The binder covers a mostly helical surface of a TIR domain-containing protein from Microbacteriaceae, where glutamates, tryptophans and an arginine lie beside a stretch of small nonpolar side chains. It is a nanobody (VHH) of 113 residues, numbered sequentially rather than by an antibody scheme. Nothing was measured: all structures and outcomes here came from computational prediction.

Target sequence: MTKHIFLSFVEEDLALVRLFRGQAKNKKSALEFDDYSVKEPYNSTNATYIRSQISAKIRAASVTIVLIGDDTHKSEWVEWEIAKSVELGNKVIGVRLKAGVITPAALTNVRARVIGWDIDAIVLAIG

Starting nanobody: DVQLQASGGGSVQAGGSLRLSCVASQNLDDFFALGWYRQVPGSQRERVALIIGILNLYAGSVEGRFTISRDNAKNSIYLQMNNLKPEDSAVYYCRAEALKEYWGQGTQVTVSS

The predicted pose of the binder on its target:
């Protein structure tokens, strides 16, 4: 069964996220990434509308993968997406985009697995 | 506009307890995140505890000792602080986030050795 994936990440990591998605496609994995990446900062003007759109994307997925770079642990936007993913019943895992990254507190709180950037291992981890 | 009123600070001996309260001017369900932050002079505010969605998150230095909670009927969030240490001394601020972030005025906590 194909797994529909919501990717949670910070804009600073967009280049690495594109490589990650391309690598998963090149390996022809069973992962089907939702093409709804975070495109705007979580902040004031349309925050409620943006959050409702992101909630719909998370609801359409069965798994949330948090891609962790240097700034991910600072993002309350990412932490909100983790909280919403758990609320909506998604399996949540973290994937380190590079060595030495700090795991977001929300991932630790929900006891999510955090693994390295290895597409085969990720496929096994999400089942 | 949203107003947050913090209270409950004071002086206590190490090992003691305090309970901070923060009353919002509107229903807490209007906010996506509710939290407590603290600041000592000369430092940045640091996150102490956060309610975000169904999760309660804590700084490592306070985990197991502090508990964040909410009472929607009273539009209030709380921070129960147990086993206080001198390094917990700070001004504590409540924070709520919706379309923008809102801060309380702060309440001083002083813990003596």
């Amino acid at each position: 069964m194909t797994k529909h994936i919501f990717l949670s990440f910070v804009e600073e990591d967009l280049a690495l996220v594109r490589l990650f998605r391309g690598q998963a496609k090149n390996k022809k994995s069973a992962l089907e990434f939702d093409d709804y990446s975070v495109k705007e900062p979580y902040n004031s003007t349309n925050a409620t509308y943006i959050r409702s759109q992101i909630s719909a994307k998370i609801r359409a997925a069965s798994v949330t993968i948090v891609l962790i770079g240097d700034d991910t642990h600072k993002s309350e936007w990412v932490e909100w997406e983790i909280a919403k993913s758990v609320e909506l019943g998604n399996k949540v895992i973290g994937v380190r985009l590079k060595a030495g990254v700090i795991t977001p507190a929300a991932l630790t709180n929900v006891r999510a697995r955090v693994i390295g950037w290895d597409i085969d291992a990720i496929v096994l981890a999400i089942g | 506009d949203v107003q947050l009123q913090a209270s409950g600070g004071g002086s206590v001996q190490a090992g003691g307890s305090l309970r901070l309260s923060c009353v919002a001017s509107q229903n807490l369900d209007d906010f996506f995140a509710l939290g407590w932050y603290r600041q000592v002079p000369g430092s940045q505010r640091e996150r102490v505890a956060l309610i975000i969605g169904i999760l309660n998150l804590y700084a490592g230095s306070v985990e197991g000792r502090f508990t964040i909670s909410r009472d929607n009927a009273k539009n209030s969030i709380y921070l129960q602080m147990n086993n206080l240490k001198p390094e917990d001394s700070a001004v504590y601020y409540c924070r709520a986030e919706a379309l923008k972030e809102y801060w309380g005025q702060g309440t001083q906590v002083t813990v003596s050795s």

Each variant was made from, and compared with, the template: the best design up to that point. Its changes were carried forward only if it became the new template.

## Variant 1: positions 54 and 57

With valine in place of Ile54 and phenylalanine in place of Leu57, both in CDR2, the nanobody was predicted to bind far more weakly. In the template, Ile54 lay against the target's Val86 and Glu87, and Leu57 against its Ala106 and Asn109. The variant could not be placed reliably on the target. A shorter side chain at one site or a bulkier one at the other may have spoiled the fit.

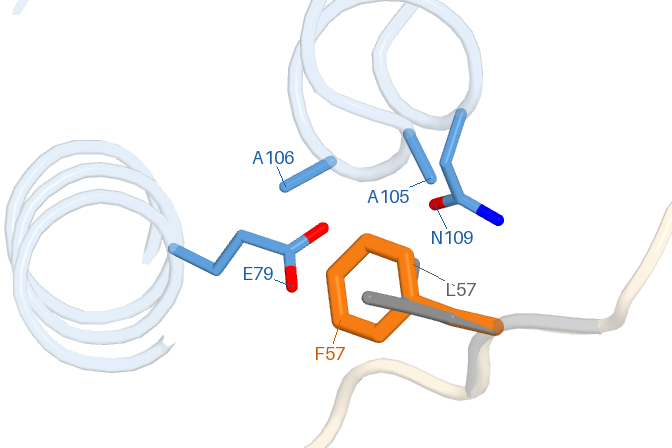
Phenylalanine in place of Leu57, overlaid on the template's pose near the target's Glu79, Ala105, Ala106 and Asn109, with the old side chain gray, the new one orange and target residues blue. The close-ups each come from a single predicted structure, whose polar contacts are dashed; the discussion ignores those that don't recur across predictions.

## Variant 2: position 95

Alanine in place of Arg95, in CDR3, was predicted to impair binding severely. The arginine had formed a salt bridge with the target's Glu76, and without it no dependable binding mode emerged. Alanine offers a carboxylate neither charge nor a side-chain hydrogen bond, so Glu76 probably needed a polar partner here.

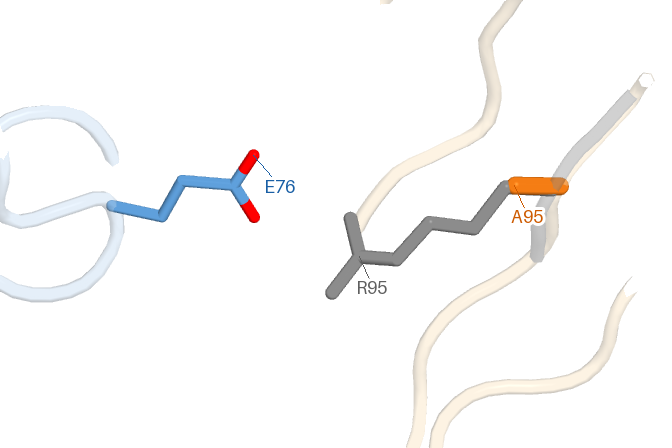
Alanine in place of Arg95, overlaid on the template's pose beside the target's Glu76.

## Variant 3: positions 54 and 99

The modelled interface deteriorated sharply with asparagine in place of Ile54 in CDR2 and isoleucine in place of Leu99 in CDR3. Leu99 had only grazed the target's Ser44 and Thr45, whereas Ile54 rested on its Val86 and Glu87. The variant's position was left uncertain. A polar amide would suit the valine poorly, though the effects of the two changes could not be separated.

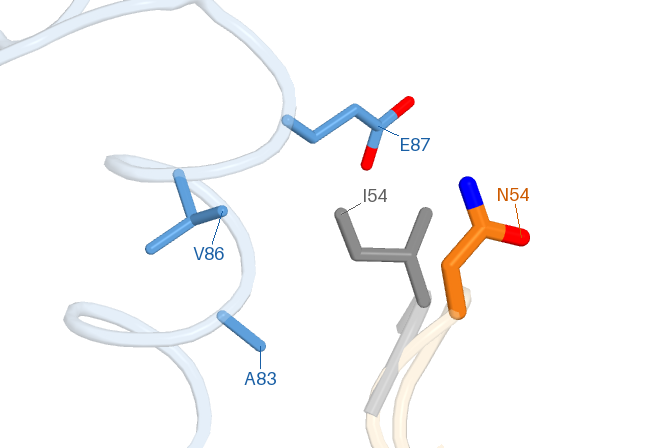
Asparagine in place of Ile54, overlaid on the template's pose near the target's Ala83, Val86 and Glu87.

## Variant 4: position 56

Given proline in place of Asn56, in CDR2, the nanobody was predicted to bind much worse. The backbone of Asn56 had made a hydrogen bond to the target's Asn109, but the variant found no well-defined orientation. Proline lacks an amide hydrogen and restricts backbone angles, and either property could have disrupted that bond or the loop's shape.

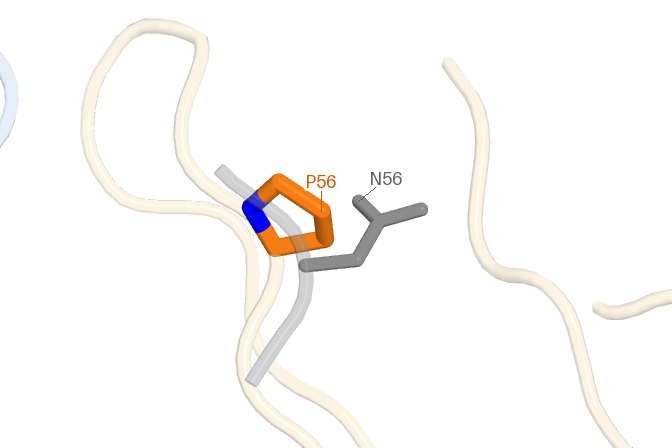
Proline in place of Asn56, with no target residue close enough to be drawn.

## Variant 5: position 55

Histidine in place of Leu55, in CDR2, caused a large deterioration in the modelled interface. Leucine had nestled among the target's Ala83, Ala106 and Val110, and the variant had no trustworthy placement. Those side chains cannot hydrogen-bond to an imidazole, so a flat, polar ring was probably a poor substitute.

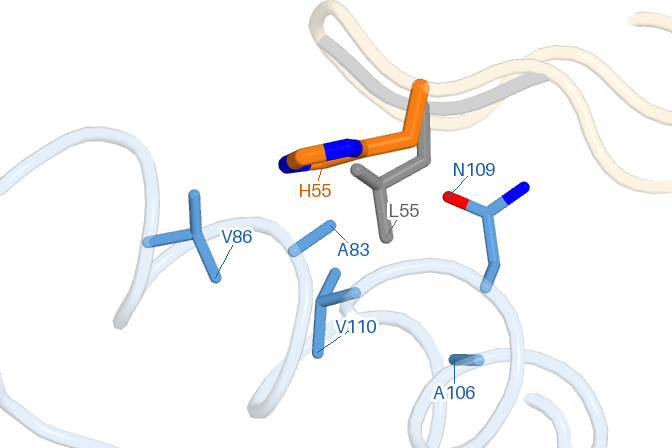
Histidine in place of Leu55, overlaid on the template's pose among the target's Ala83, Val86, Ala106, Asn109 and Val110.

## Variant 6: position 57

A variant with tyrosine in place of Leu57 was predicted to bind far more weakly. The model could no longer settle on an arrangement of the two proteins. The large ring may not have fitted where this CDR2 leucine met the target's Ala106 and Asn109.

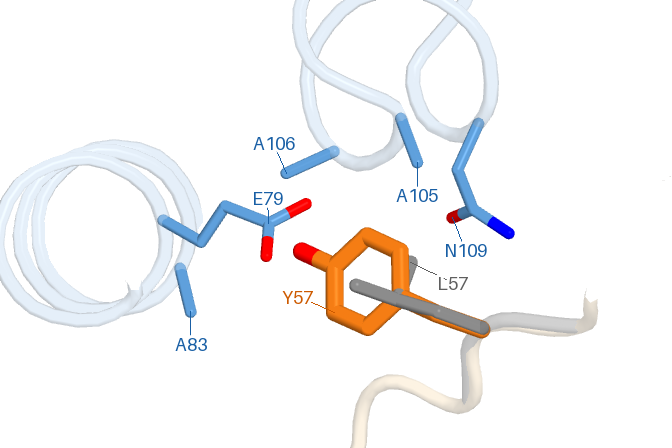
Tyrosine in place of Leu57, overlaid on the template's pose near the target's Glu79, Ala105, Ala106 and Asn109.

## Variant 7: position 57

Proline in place of Leu57 was predicted to impair binding greatly. The complex was too uncertain to show what replaced leucine's contacts with the target's Ala106 and Asn109. Proline is nonpolar, but it reaches less far and may also have distorted the backbone next to the binder's Asn56.

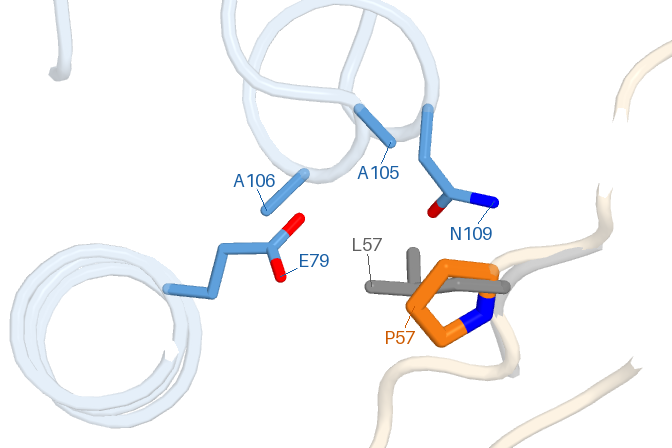
Proline in place of Leu57, overlaid on the template's pose near the target's Glu79, Ala105, Ala106 and Asn109.

## Variant 8: position 57

With valine in place of Leu57, the modelled interface deteriorated steeply. Again there was no reliable placement. Valine keeps leucine's aliphatic character but is shorter and branches next to the backbone. Since larger and smaller residues had both fared badly, the surface at the target's Ala106 and Asn109 seemed to select for shape as well as hydrophobicity.

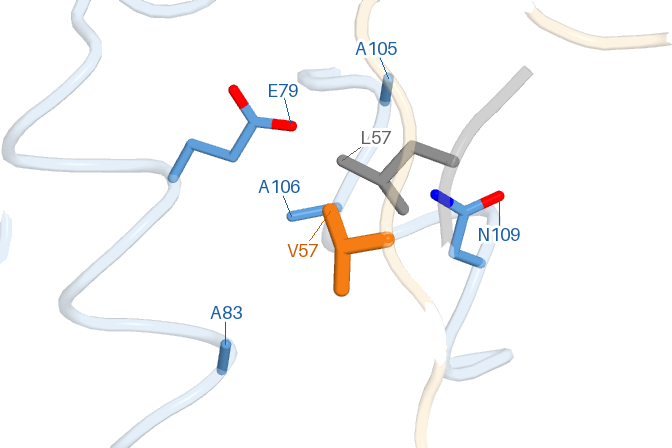
Valine in place of Leu57, near the target's Glu79, Ala83, Ala105, Ala106 and Asn109.

## Variant 9: positions 53 and 99

Phenylalanine in place of Gly53 in CDR2, together with isoleucine in place of Leu99 in CDR3, gave a nanobody predicted to bind much worse. Gly53 had just brushed the target's Ala83, and Leu99 its Ser44 and Thr45. No convincing complex resulted. A ring may have crowded the space that glycine left against the helix, but neither change was tested alone.

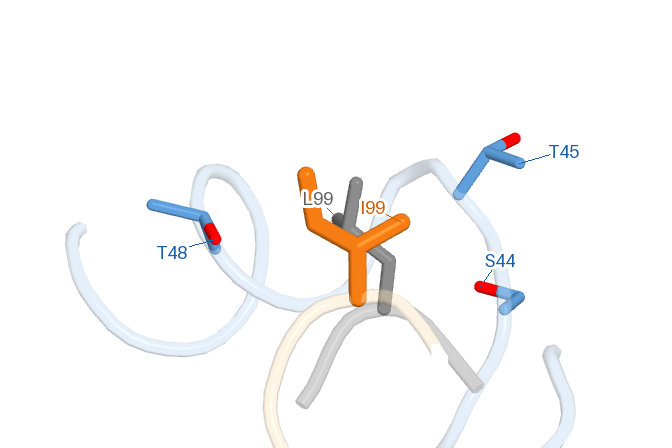
Isoleucine in place of Leu99, near the target's Ser44, Thr45 and Thr48.

## Variant 10: position 32

With isoleucine in place of Phe32, in CDR1, the nanobody was predicted to bind far more tightly. Phenylalanine had lain against the target's Arg51 and Trp80; isoleucine kept both and also reached Glu76 and Trp77. New backbone hydrogen bonds joined the binder's Phe31 to the target's Arg51 and the binder's Ala98 to the target's Trp77. The more compact side chain probably let CDR1 and CDR3 sit closer while still covering the tryptophans. This variant became the template.

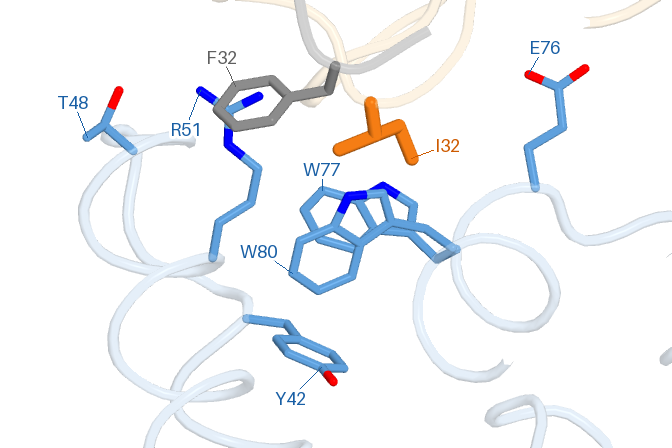
Isoleucine in place of Phe32, among the target's Arg51, Glu76, Trp77 and Trp80.

## Variant 11: positions 52 and 55

Phenylalanine in place of Ile52 and isoleucine in place of Leu55, both in CDR2, were together predicted to impair binding severely. In the template, Ile52 fitted against the target's Glu76, Glu79 and Trp80, and Leu55 against its Ala83 and Val110. The variant's orientation was unresolved. Both changes preserved hydrophobicity, which pointed to added bulk, altered branching or both as the cause.

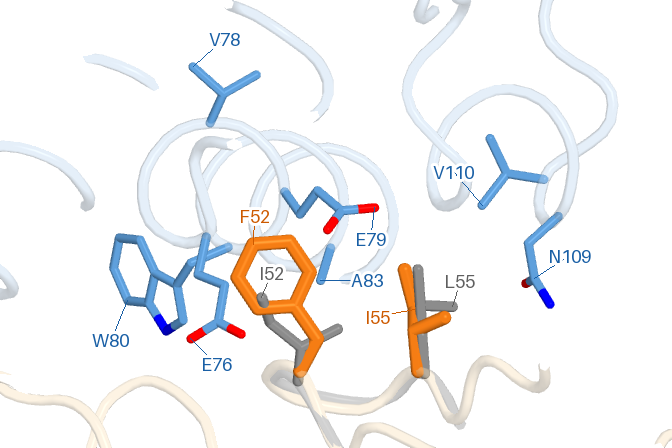
Phenylalanine in place of Ile52 and isoleucine in place of Leu55, overlaid on the template's pose near the target's Glu76, Glu79, Trp80, Ala83 and Val110.

## Variant 12: position 50

Isoleucine in place of Leu50, in CDR2, left predicted binding essentially unchanged. Leucine had been in marginal contact with the target's Glu76 and Glu79, while isoleucine sat more firmly against Glu76. Extra nonpolar contact with a charged residue apparently offered little, and the template kept Leu50.

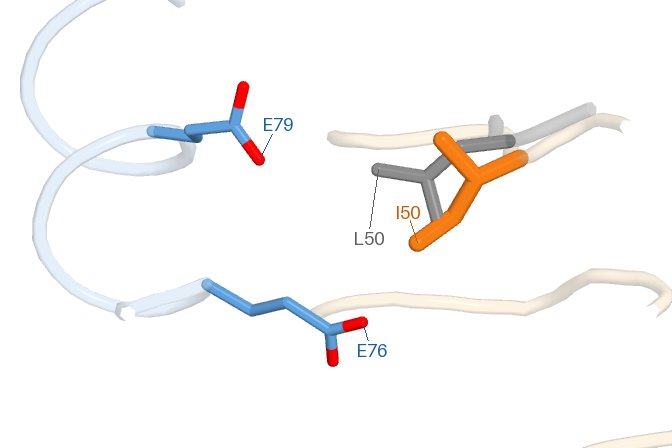
Isoleucine in place of Leu50, beside the target's Glu76 and Glu79.

## Variant 13: position 53

The modelled interface deteriorated with leucine in place of Gly53, in CDR2. Glycine had only skimmed the target's Trp80 and Ala83; leucine pressed against both and against Lys84, and the binder's Leu55 regained the target's Ala106. However, the binder's Phe31 lost its hydrogen bond to Arg51, its Ile52 left Glu76 and its Ile54 left Glu87. Filling the gap seemed to shift the nanobody, costing more than it added.

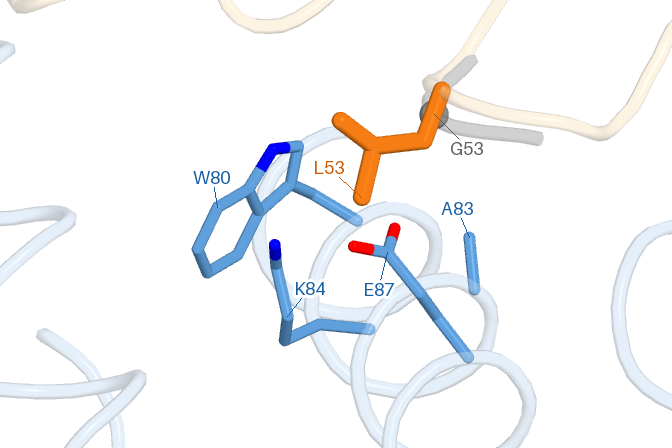
Leucine in place of Gly53, near the target's Trp80, Ala83, Lys84 and Glu87.

## Variant 14: positions 97 and 99

Arginine in place of Glu97 and isoleucine in place of Leu99, both in CDR3, were predicted to improve binding. Glu97 had held a negative charge against the target's Glu76, and arginine replaced that repulsion with a salt bridge. Residue 99 stayed on the target's Ala47 and moved from its Asn46 to Thr45.

The binder's Leu55 regained the target's Ala106, while hydrogen bonds from the binder's framework Tyr37 to Glu76 and from its Ala98 to Trp77 were lost. Charge reversal was the likelier source of the gain, though it was not isolated. Both changes entered the template.

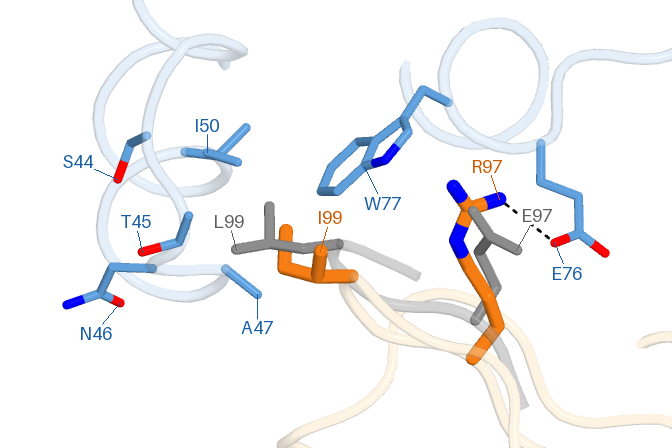
Arginine in place of Glu97 and isoleucine in place of Leu99, near the target's Thr45, Asn46, Ala47, Glu76 and Trp77.

## Variant 15: position 57

Carrying histidine in place of Leu57, the nanobody was predicted to bind much more weakly. Leucine had covered the target's Ala105, Ala106 and Asn109. Histidine stayed on the alanines and made a hydrogen bond to Asn109, but the salt bridge between the binder's framework Arg47 and the target's Glu79 disappeared. The new bond evidently did not compensate, consistent with a site that favored leucine's shape.

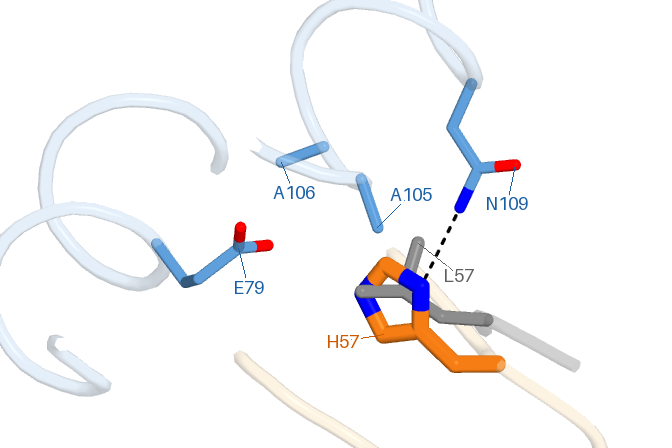
Histidine in place of Leu57, near the target's Glu79, Ala105, Ala106 and Asn109.

## Variant 16: positions 55 and 95

With asparagine in place of Leu55 in CDR2 and tyrosine in place of Arg95 in CDR3, the design was predicted to bind far worse. The model gave no credible placement. The changes removed both leucine's nonpolar contact with the target's Ala83, Ala106 and Val110 and arginine's salt bridge to its Glu76, so either could have been responsible.

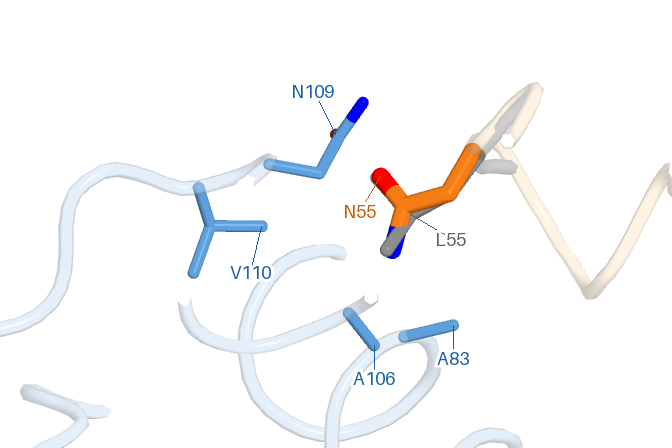
Asparagine in place of Leu55, overlaid on the template's pose near the target's Ala83, Ala106, Asn109 and Val110.

## Variant 17: positions 99 and 100

Leucine in place of Ile99 and glutamate in place of Lys100, both in CDR3, made no appreciable difference to predicted binding. Leucine touched the target's Thr45 and Ala47 as isoleucine had, and neither residue at 100 held a persistent contact. Restoring leucine without apparent cost suggested that Arg97 had supplied the gain in variant 14. The template stayed as it was.

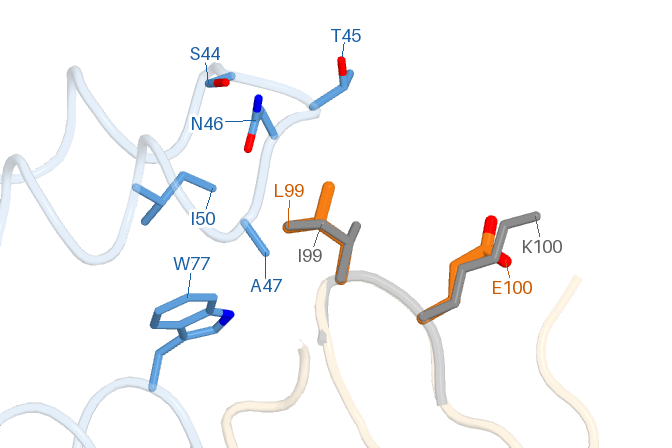
Leucine in place of Ile99 and glutamate in place of Lys100, with the target's Thr45, Asn46, Ala47 and Ile50 among the residues drawn.

## Variant 18: position 95

The modelled interface improved with histidine in place of Arg95, in CDR3. Instead of a salt bridge, histidine made a hydrogen bond to the target's Glu76 and lay against it. The binder's Ala33 and Leu50 also closed onto Glu76, and its Tyr37 recovered a hydrogen bond there. The binder's Ile54 lost the target's Val86, and its Ile99 lost Thr45 and Ala47.

With Arg97 now supplying positive charge, a smaller polar residue may have allowed a closer fit while still offering the partner that alanine could not. This variant became the template.

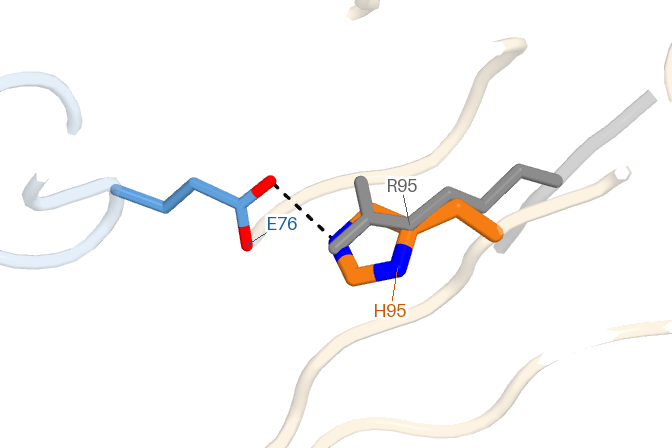
Histidine in place of Arg95, beside the target's Glu76.

## Variant 19: positions 32 and 55

Alanine in place of Ile32 in CDR1, with phenylalanine in place of Leu55 in CDR2, was predicted to impair binding greatly. Alanine kept no lasting hold on the target's Arg51, Glu76, Trp77 or Trp80. Phenylalanine retained the target's Ala83 but not Ala106 or Val110. The binder also lost its backbone hydrogen bonds from Phe31 to Arg51 and from Asn56 to Asn109, and its Ile52 left Glu76. Alanine was probably too small and phenylalanine too bulky, though their separate effects were unknown.

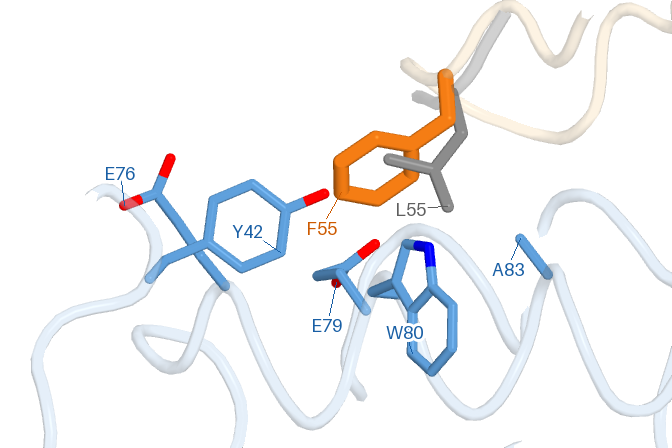
Phenylalanine in place of Leu55, with the template overlaid on the new pose, near the target's Tyr42, Glu76, Glu79, Trp80 and Ala83.

## The resulting design

Variant 18 was the best overall, with a confidently modelled interface, and was predicted to bind far better than the starting nanobody. It carried isoleucine in place of Phe32, histidine in place of Arg95, arginine in place of Glu97 and isoleucine in place of Leu99.

Final sequence: DVQLQASGGGSVQAGGSLRLSCVASQNLDDFIALGWYRQVPGSQRERVALIIGILNLYAGSVEGRFTISRDNAKNSIYLQMNNLKPEDSAVYYCHARAIKEYWGQGTQVTVSS

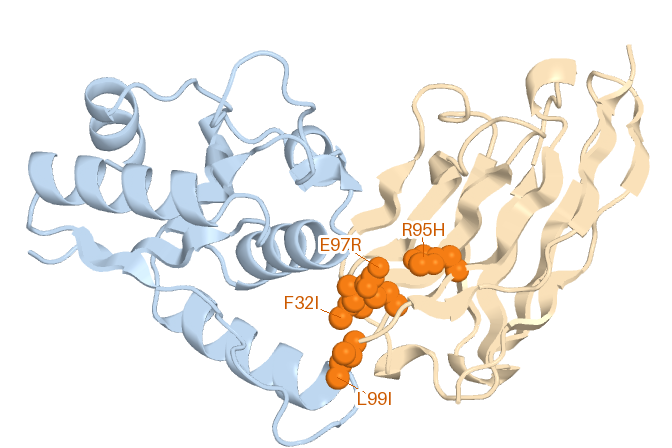
The whole final complex, with the target pale blue, the binder pale orange and the side chains that differ from the start as orange spheres.

## What the predictions favored

The target's Glu76 was the polar center of the site. The predictions favored surrounding it with a positive charge at binder position 97 and hydrogen-bonding side chains at 95 and 37, while the binder's Arg47 paired with the target's Glu79. Histidine at 95 was tested only alongside Arg97.

Against the target's Arg51, Trp77 and Trp80, they favored a medium-sized aliphatic residue at binder position 32, where isoleucine brought a large predicted gain. In CDR2 they favored keeping Leu55 on the target's Ala83, Ala106 and Val110, Leu57 on its Ala106 and Asn109, and an Asn56 backbone free to bond to Asn109. The binder's Ile52 and Ile54 were also best left alone, although they were changed only in combinations. Positions 50, 99 and 100 appeared tolerant of the few changes tried.

The predictions argued against an acidic residue facing the target's Glu76, alanine at binder position 95, bulk at 53, proline at 56 or 57, and rings or polar groups in place of Leu55 and Leu57.